# A nanobody against an ACB domain-containing protein

The target is an ACB domain-containing protein from leotiomyceta.

Target sequence: MVTQSEAFKKAAEESKQLTSKPSNEDLLEIYALYKIGTGEDVEKAPAPGGKAKLKAWQKAVDDGITVEQAQEKYVAKVEEMKTTYGFDANKQPEAVGQE

Starting nanobody, numbered sequentially rather than by an antibody scheme: EVQLVESGGGLVQAGDSLRLSCTASGRLDDLPYMAWFRQAPGKEREFVSVILPAFAVTDYADSVRGRFSISADSAKNTVYLQMNSLKPEDTAVYYCAVGDIDTIGDDRDPNNYDHWGQGTQVTVSS

The two are predicted to dock like this:
């Protein structure tokens, strides 16, 4: 079990409130940071369909990024993405089922 | 192994609504692209809508924009297509598909999707 900072949790929510679609490169970067930040073990990653995701995640692990550092880097990256792609604090995620 | 099962198709009249569901069994990757395509008799399979649930990103073909709405329930591994104001030209077999960020270049291209359902028939009479 890994403790997630409040800033990390907030950034995860805000990543669903961007107003344009991020590049796949940026999505892979925050994916890797999220997996480490939540304490998931890259050695247990599923093999199928995940080569770029696994590569990004494995690289961050090999660079020695700790869980705490990953959470901090994730927060910073989401803030950068809010600037790059636009952000709307009132956007409701469409991935949630209907109201 | 991922298996997709569509449901919710049927025969309706123009102006009616239908809600399609697609449930995935097996393991999905963390960043799935989940999409609906459709194929009318004698035509190529065409893009209808796509969702990337992890980031609440959606897109629609111009022919359905404003009438159809895609959503997902990640806890149930299910994607929905709410189809409103149906027209006879919406008549087709509707297919659910799943792809992955690793292989998706053009998320409207059916060749970039790895897993497909068997399809559900939607028929809209005038």
């Amino acid at each position: 079990m890994v403790t997630q900072s409040e800033a990390f949790k907030k950034a995860a929510e805000e990543s669903k409130q961007l107003t344009s679609k991020p590049s796949n490169e940026d999505l892979l970067e925050i994916y890797a940071l999220y997996k480490i930040g939540t304490g998931e073990d890259v050695e247990k990653a599923p093999a199928p369909g995940g080569k770029a995701k696994l590569k990004a995640w494995q690289k961050a692990v090999d660079d020695g990024i700790t869980v705490e550092q990953a959470q901090e880097k994730y927060v910073a990256k989401v803030e950068e993405m809010k600037t790059t792609y636009g952000f709307d604090a009132n956007k409701q995620p469409e991935a949630v089922g209907q109201e | 192994e991922v298996q997709l099962v569509e449901s919710g198709g049927g025969l309706v009249q123009a102006g009616d609504s239908l809600r399609l569901s697609c449930t995935a069994s097996g393991r999905l990757d963390d960043l799935p692209y989940m999409a609906w395509f459709r194929q009318a008799p004698g035509k190529e399979r065409e893009f209808v809508s796509v969702i990337l649930p992890a980031f609440a990103v959606t897109d629609y073909a111009d022919s359905v924009r404003g009438r159809f709405s895609i959503s997902a329930d990640s806890a149930k591994n299910t994607v929905y297509l709410q189809m409103n104001s149906l027209k006879p030209e919406d008549t087709a077999v509707y297919y659910c598909a799943v792809g992955d960020i690793d292989t998706i270049g053009d998320d409207r291209d059916p060749n970039n999707y790895d897993h497909w359902g068997q399809g559900t028939q939607v028929t809209v009479s005038s």

Every structure and every change in binding here comes from computation, not measurement.

## The CDR2 and CDR3 loops

What do the binder swaps p.Leu52Phe and p.Phe55Leu do to the starting design?

Prediction: The candidate is less likely to bind, by the model. In CDR2, Leu52 grazes target Leu27, while Phe55 rests against target Ser15, Leu27 and Ile30. Exchanging their side chains may spoil that largely hydrophobic fit, but the candidate cannot be placed reliably. The start remains the working design.

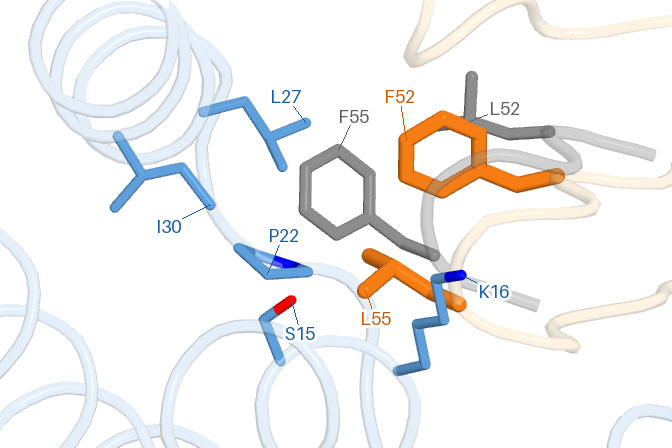
Swaps p.Leu52Phe and p.Phe55Leu near target Leu27 and Ile30, with old side chains gray, new ones orange and target residues blue. These views use one predicted model apiece and draw its polar contacts as dashes; a bond that most other predictions lack is treated as absent in the text.

How about p.Pro32Tyr in CDR1, with p.Ile101Val and p.Thr103Gly in CDR3?

Prediction: The set is predicted to be beneficial and becomes the working design. Binder Val101 keeps isoleucine's contacts with target Asn24 and Leu27 but loses Leu28 and Lys53. Gly103 brushes target Asn24, and position 32 makes no lasting contact either way. The pose shifts, and binder Asp29 takes over Asp30's hydrogen bond to target Tyr31. Smaller CDR3 side chains may permit this reseating, though no swap is isolated.

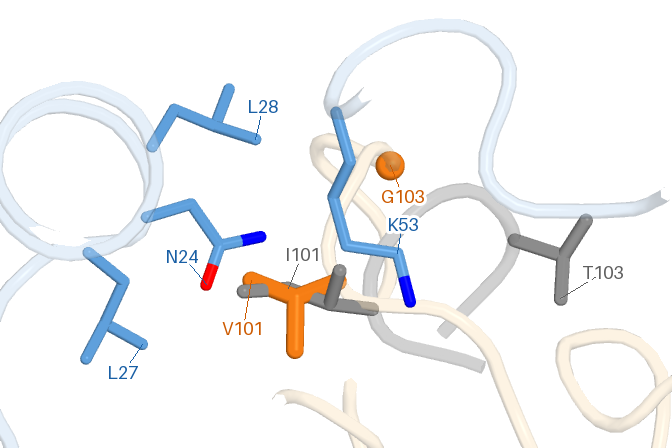
Swaps p.Ile101Val and p.Thr103Gly near target Asn24, Leu27, Leu28 and Lys53.

What follows from p.Ala54Met alone?

Prediction: Binding is more likely, by the model, and the swap is kept. Binder Ala54 only skims target Ser15 and Lys16, whereas methionine reaches target Tyr34, and the binder's Pro53 backbone gains a hydrogen bond to target Lys16. A long, flexible, nonpolar side chain plausibly fills space that alanine leaves empty.

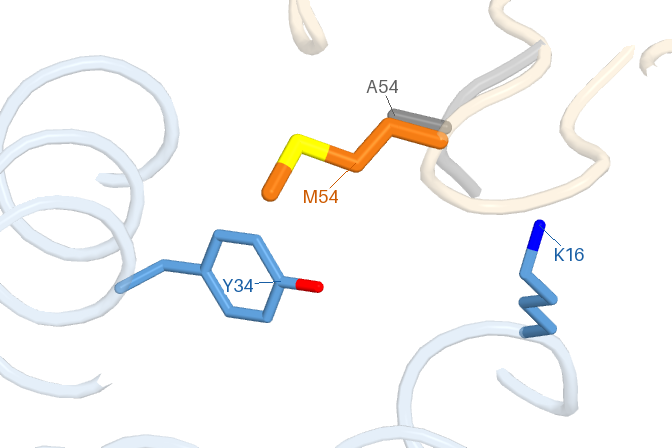
Swap p.Ala54Met with target Lys16 and Tyr34.

And p.Phe55Ile next door?

Prediction: It is predicted to be neutral, so the working design keeps Phe55. Isoleucine retains target Ser15 and Leu27 and trades Ile30 for Pro22, while binder Pro53 loses its hydrogen bond. This patch apparently does not require an aromatic ring.

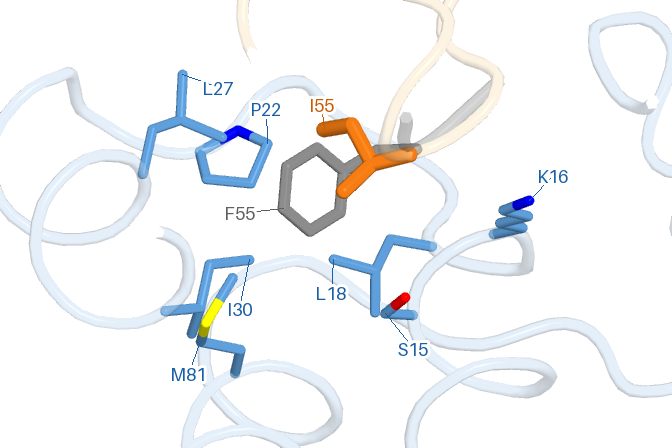
Swap p.Phe55Ile among target Ser15, Pro22, Leu27 and Ile30.

## Polar contacts and their neighbours

What happens with p.Asp30Glu, p.Tyr33Gly and p.Asp100Glu?

Prediction: The model makes binding far less likely, and the candidate is dropped. In the working design, Asp30 and Asp100 form salt bridges with target Lys35 and Lys53 respectively, and Tyr33 hydrogen-bonds to target Lys21 and Asn24. Lengthening both acids while removing the ring could disturb all of these, but no dependable pose emerges to check.

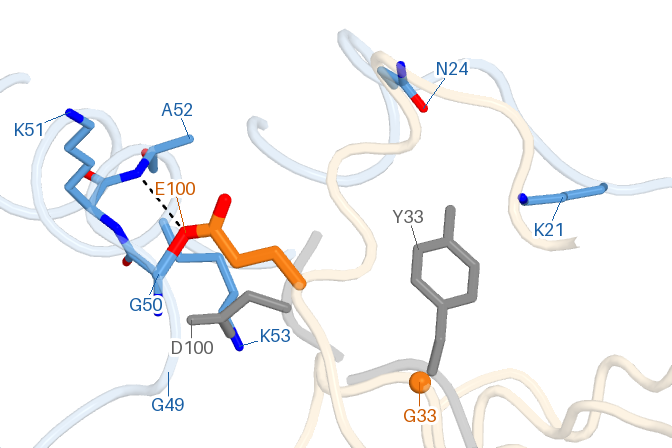
Swaps p.Asp100Glu and p.Tyr33Gly with target Lys21, Asn24, Gly50 and Lys53.

Suppose p.Asp30Glu comes with p.Pro53Trp and p.Asp100Ser instead?

Prediction: This set is predicted to be deleterious and is left behind. Binder Glu30 loses the bridge to target Lys35, Trp53 lacks proline's backbone bond to target Lys16, and uncharged Ser100 merely grazes target Lys53. Together, these polar losses probably explain the decline.

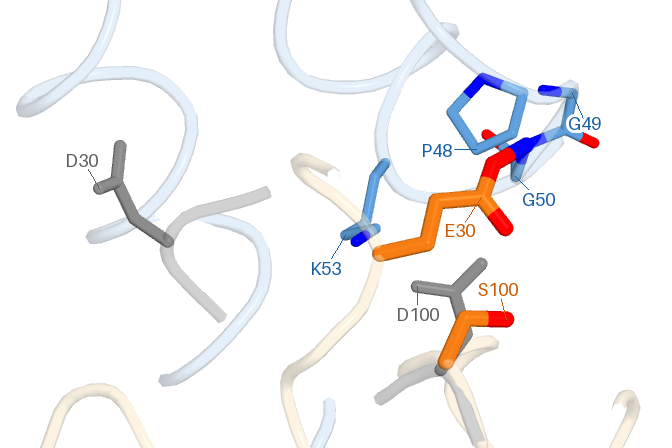
Swaps p.Asp30Glu and p.Asp100Ser near target Gly50 and Lys53, with the old binder laid onto the new pose.

Where do p.Tyr33Trp, p.Phe55Tyr and p.Asp100Ser lead?

Prediction: To a candidate much less likely to bind, by the model, and it is discarded. With no reliable pose, the cause is uncertain. Tryptophan lacks Tyr33's hydroxyl, Tyr55 brings a polar group toward target Leu27 and Ile30, and Ser100 cannot form a salt bridge.

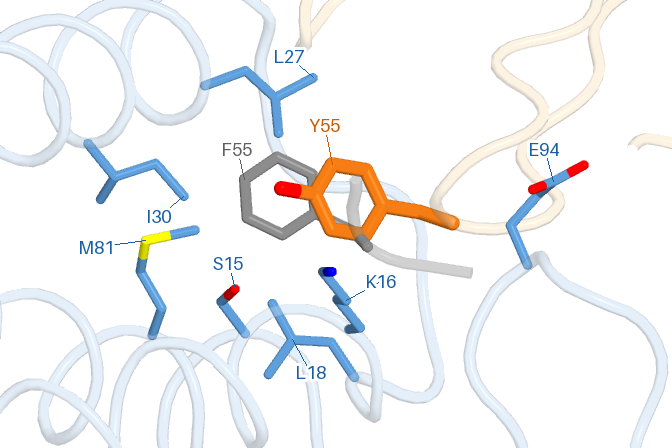
Swap p.Phe55Tyr with target Ser15, Leu27 and Ile30.

What about p.Asp29Leu, p.Phe55Ile and p.Gly103Ala?

Prediction: They are predicted to be strongly deleterious and are not kept. Leucine cannot reproduce binder Asp29's hydrogen bond to target Tyr31 or its bridges to Lys35 and Lys53, and Ala103 adds bulk near target Asn24. The pose is unresolved, but since Ile55 alone is neutral, suspicion falls on the other swaps.

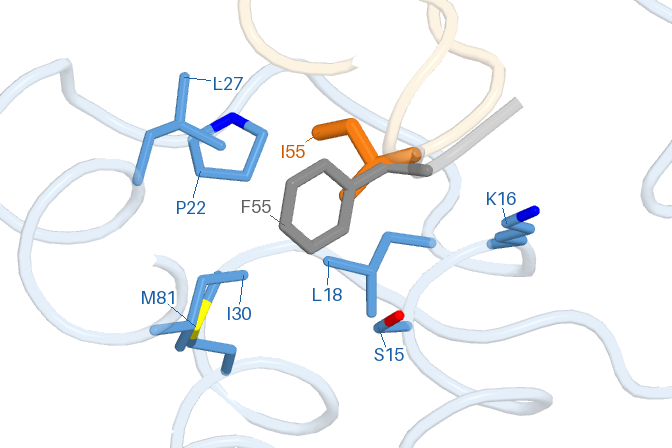
Swap p.Phe55Ile beside target Ser15, Pro22, Leu27 and Ile30.

## CDR2 and the surface around target Lys21

How do p.Met54Ile and p.Val57Gln fare?

Prediction: By the model, the pair is less likely to bind, so the working design stands. Binder Ile54 gives up methionine's contact with target Tyr34 and only brushes Lys16. Gln57, replacing a valine against target Ser20 and Lys21, hydrogen-bonds to the backbone of Leu18 and Lys21, while binder Pro53 loses its bond. The new bonds apparently do not repay the losses.

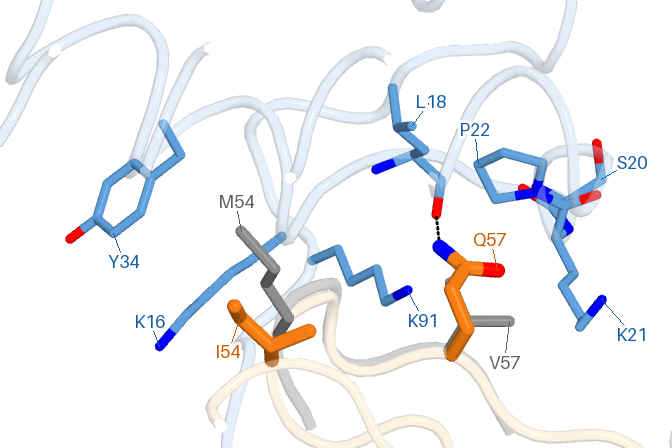
Swaps p.Met54Ile and p.Val57Gln with target Lys16, Leu18, Lys21 and Tyr34.

What comes of p.Asp29Glu with p.Ala56Pro?

Prediction: A deleterious effect is predicted, and neither is kept. Binder Glu29 still bridges to target Lys53 but loses Tyr31 and Lys35. Pro56 keeps alanine's backbone bond to target Lys91 and contact with Pro93, exchanging Lys16 for Val96. The pose shifts and binder Met54 leaves target Tyr34, so the right charge alone seems insufficient to preserve the fit.

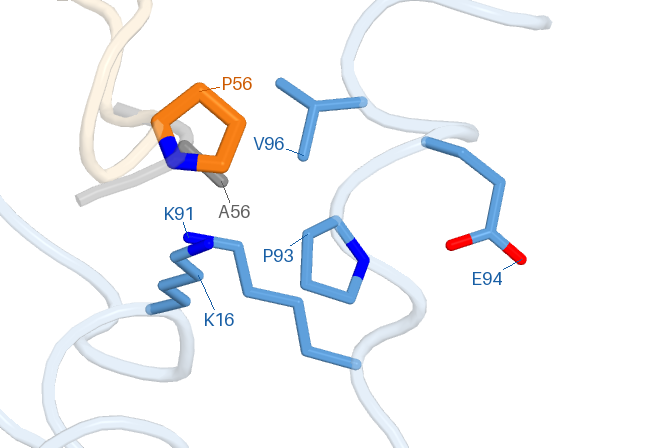
Swap p.Ala56Pro with target Lys16, Lys91, Pro93 and Val96.

Now what if p.Phe55Ile joins p.Val57Tyr and p.Asp102Ser?

Prediction: This candidate is more likely to bind, by the model, and becomes the working design. Ile55 again meets target Ser15, Pro22 and Leu27. Tyr57 lies against target Lys21, whose long side chain suits a ring. Ser102 makes a backbone hydrogen bond to target Asn24, where aspartate only skimmed Ala52. Binder Met54 moves from target Tyr34 to Ile30 and Tyr31, and Asp100 loses its salt bridge. Given Ile55's neutrality alone, the gain probably involves its partners.

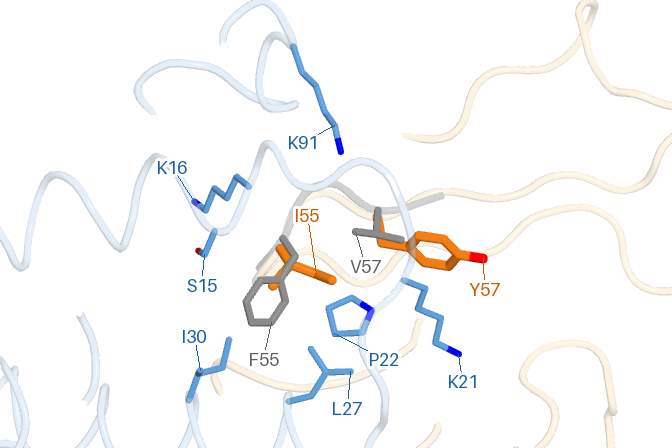
Swaps p.Phe55Ile and p.Val57Tyr with target Ser15, Lys21, Pro22 and Leu27.

What is the effect of p.Tyr33Arg, p.Tyr57His and p.Gly103Asn?

Prediction: The set is predicted to be neutral and is not adopted. Binder His57 still lies against target Lys21, and Asn103, like glycine, grazes target Asn24. Arg33 loses the tyrosine's hydrogen bonds to both, while Met54 regains target Tyr34. The contacts do not clearly explain the tie, but Tyr33 appears dispensable in this setting.

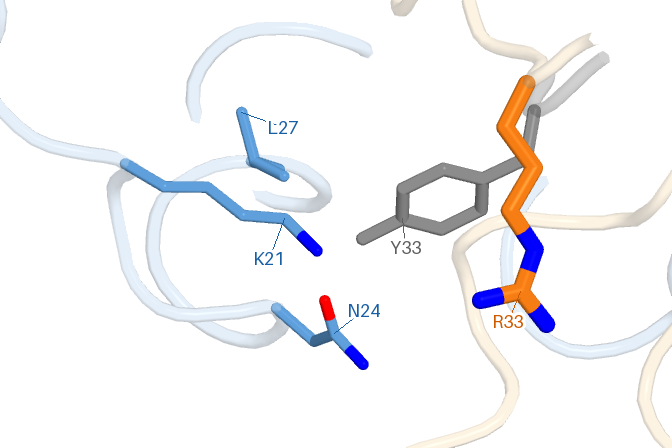
Swap p.Tyr33Arg with target Lys21, Asn24 and Leu27.

And the CDR2 trio p.Pro53Tyr, p.Met54Ser and p.Ile55Thr?

Prediction: Binding becomes far less likely, by the model, and the trio is rejected. Binder Pro53 has little contact to lose, but Met54 and Ile55 cover target Pro22, Leu27, Ile30 and Tyr31. Small polar replacements would plausibly cover these poorly, although no trustworthy pose confirms it.

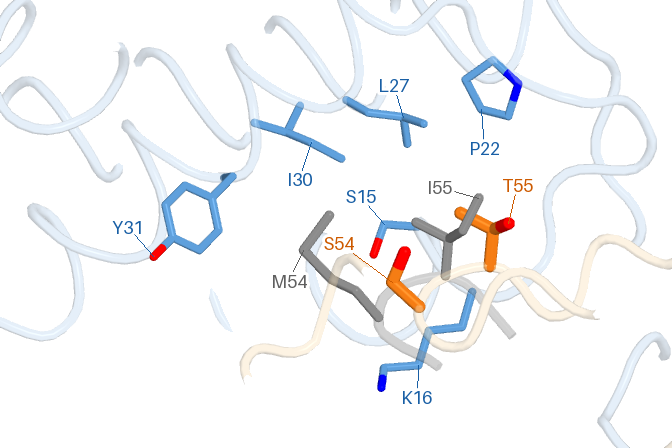
Swaps p.Met54Ser and p.Ile55Thr with target Pro22, Leu27, Ile30 and Tyr31.

## CDR1 and CDR3 around target Tyr31 and Asn24

What do p.Asp30Val and p.Gly105Thr bring?

Prediction: The pair is predicted to be beneficial and enters the working design. Binder Asp30 bridges to target Lys35 but also sits near the like charge of Glu40. Valine gives up both while staying against target Tyr31. Thr105 loses glycine's faint touch on target Asn24, and binder Leu52 gains target Lys21. Relieved repulsion may help, but the swaps are not tested separately.

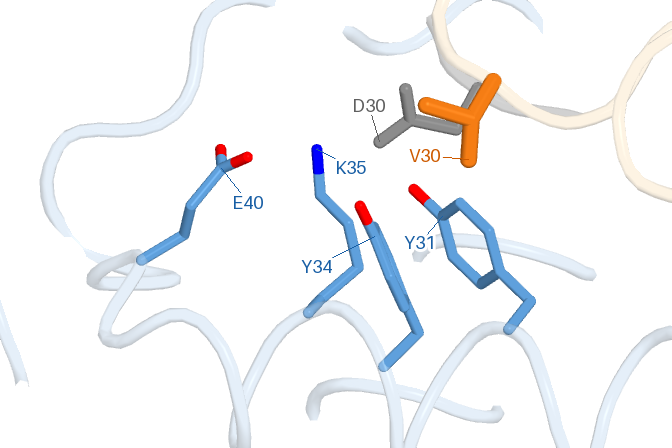
Swap p.Asp30Val with target Tyr31, Lys35 and Glu40.

How does the design take p.Leu31Asp, p.Ile55Pro and p.Asp100Leu?

Prediction: It is much less likely to bind, by the model, so all are dropped. Binder Leu31 nestles among target Leu27, Leu28, Tyr31 and Lys53, where burying a charge is probably costly. Proline constrains the backbone at 55, while Asp100 now has only glancing contacts to lose. The pose is too uncertain to apportion blame.

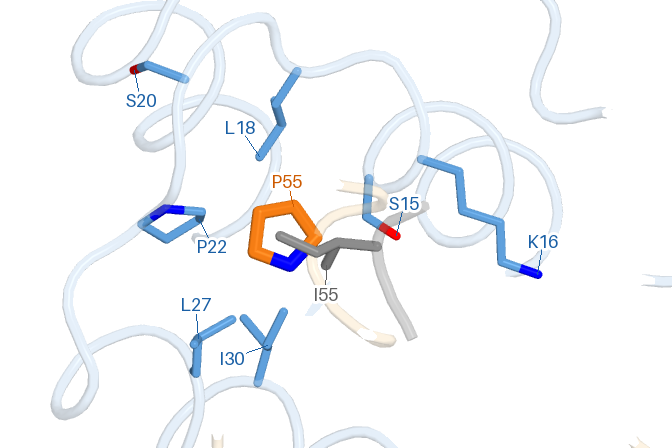
Swap p.Ile55Pro near target Ser15, Pro22 and Leu27, with the variant laid onto the earlier design's pose.

What about p.Asp29Gly, p.Val30Ile and p.Asp100Asn?

Prediction: A strongly deleterious effect is predicted, and the working design stays. Ile30 and Asn100 are modest changes, whereas glycine removes the binder side chain that bonds to target Tyr31 and Lys35. That makes position 29 a plausible culprit, though the candidate has no credible pose.

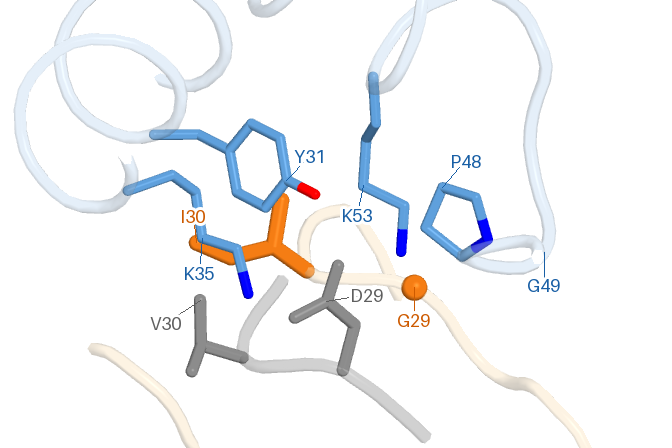
Swaps p.Asp29Gly and p.Val30Ile near target Tyr31, Lys35 and Lys53, with the variant laid onto the earlier design's pose.

What does p.Asp107Gln do by itself?

Prediction: It is predicted to be neutral, and Asp107 stays. In CDR3, glutamine replaces the salt bridge to target Lys21 with simple contact, and binder Leu52 loses that lysine. The bridge apparently contributes little overall.

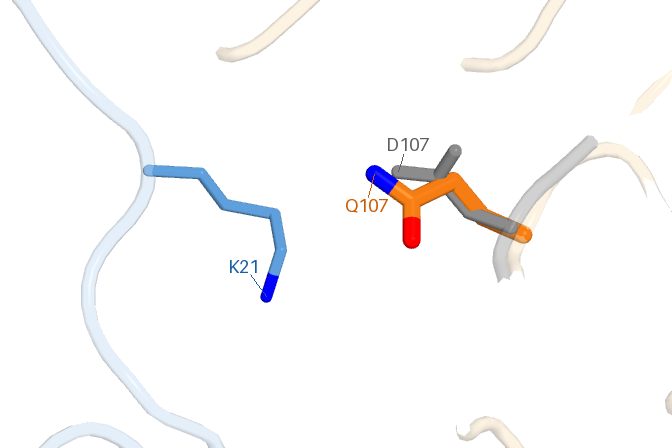
Swap p.Asp107Gln with target Lys21.

## The whole interface

The best design carries p.Asp30Val, p.Pro32Tyr, p.Ala54Met, p.Phe55Ile, p.Val57Tyr, p.Ile101Val, p.Asp102Ser, p.Thr103Gly and p.Gly105Thr. By the model, it is far more likely to bind than the start, and its interface is predicted with moderate confidence.

Final sequence: EVQLVESGGGLVQAGDSLRLSCTASGRLDVLYYMAWFRQAPGKEREFVSVILPMIAYTDYADSVRGRFSISADSAKNTVYLQMNSLKPEDTAVYYCAVGDVSGITDDRDPNNYDHWGQGTQVTVSS

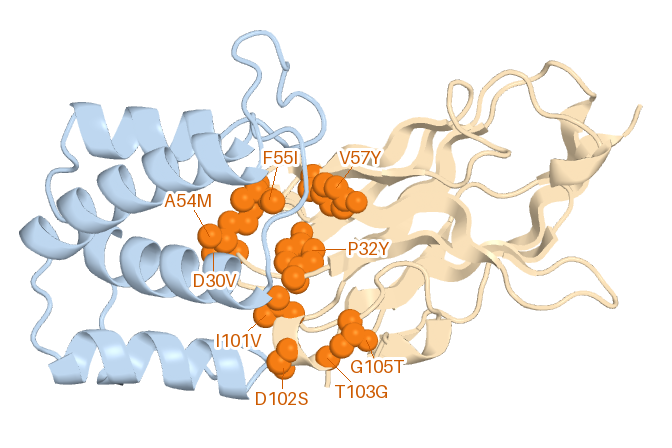
The final complex, target pale blue and binder pale orange, with side chains that differ from the start as orange spheres.

The predictions favor nonpolar cover for target Pro22, Leu27, Leu28, Ile30 and Tyr31, supplied by binder Leu31, Leu52, Val101, a long methionine at 54, and isoleucine or phenylalanine at 55. Near target Tyr31 and Lys35, they favor a short acid at binder position 29 beside an uncharged valine at 30. Target Lys21 accommodates a ring at 57, and backbone hydrogen bonds tie CDR3 to target Asn24 and binder Ala56 to target Lys91. Binder Tyr33 and Asp107 look more negotiable.

The predictions argue against replacing Asp29, putting polar side chains or a charge at 31, 54 or 55, and placing proline at 55 or 56. Candidates that change Asp100 also decline, though its salt bridge proves expendable. These warnings all come from combined swaps, so they apply more firmly to the combinations than to any single residue.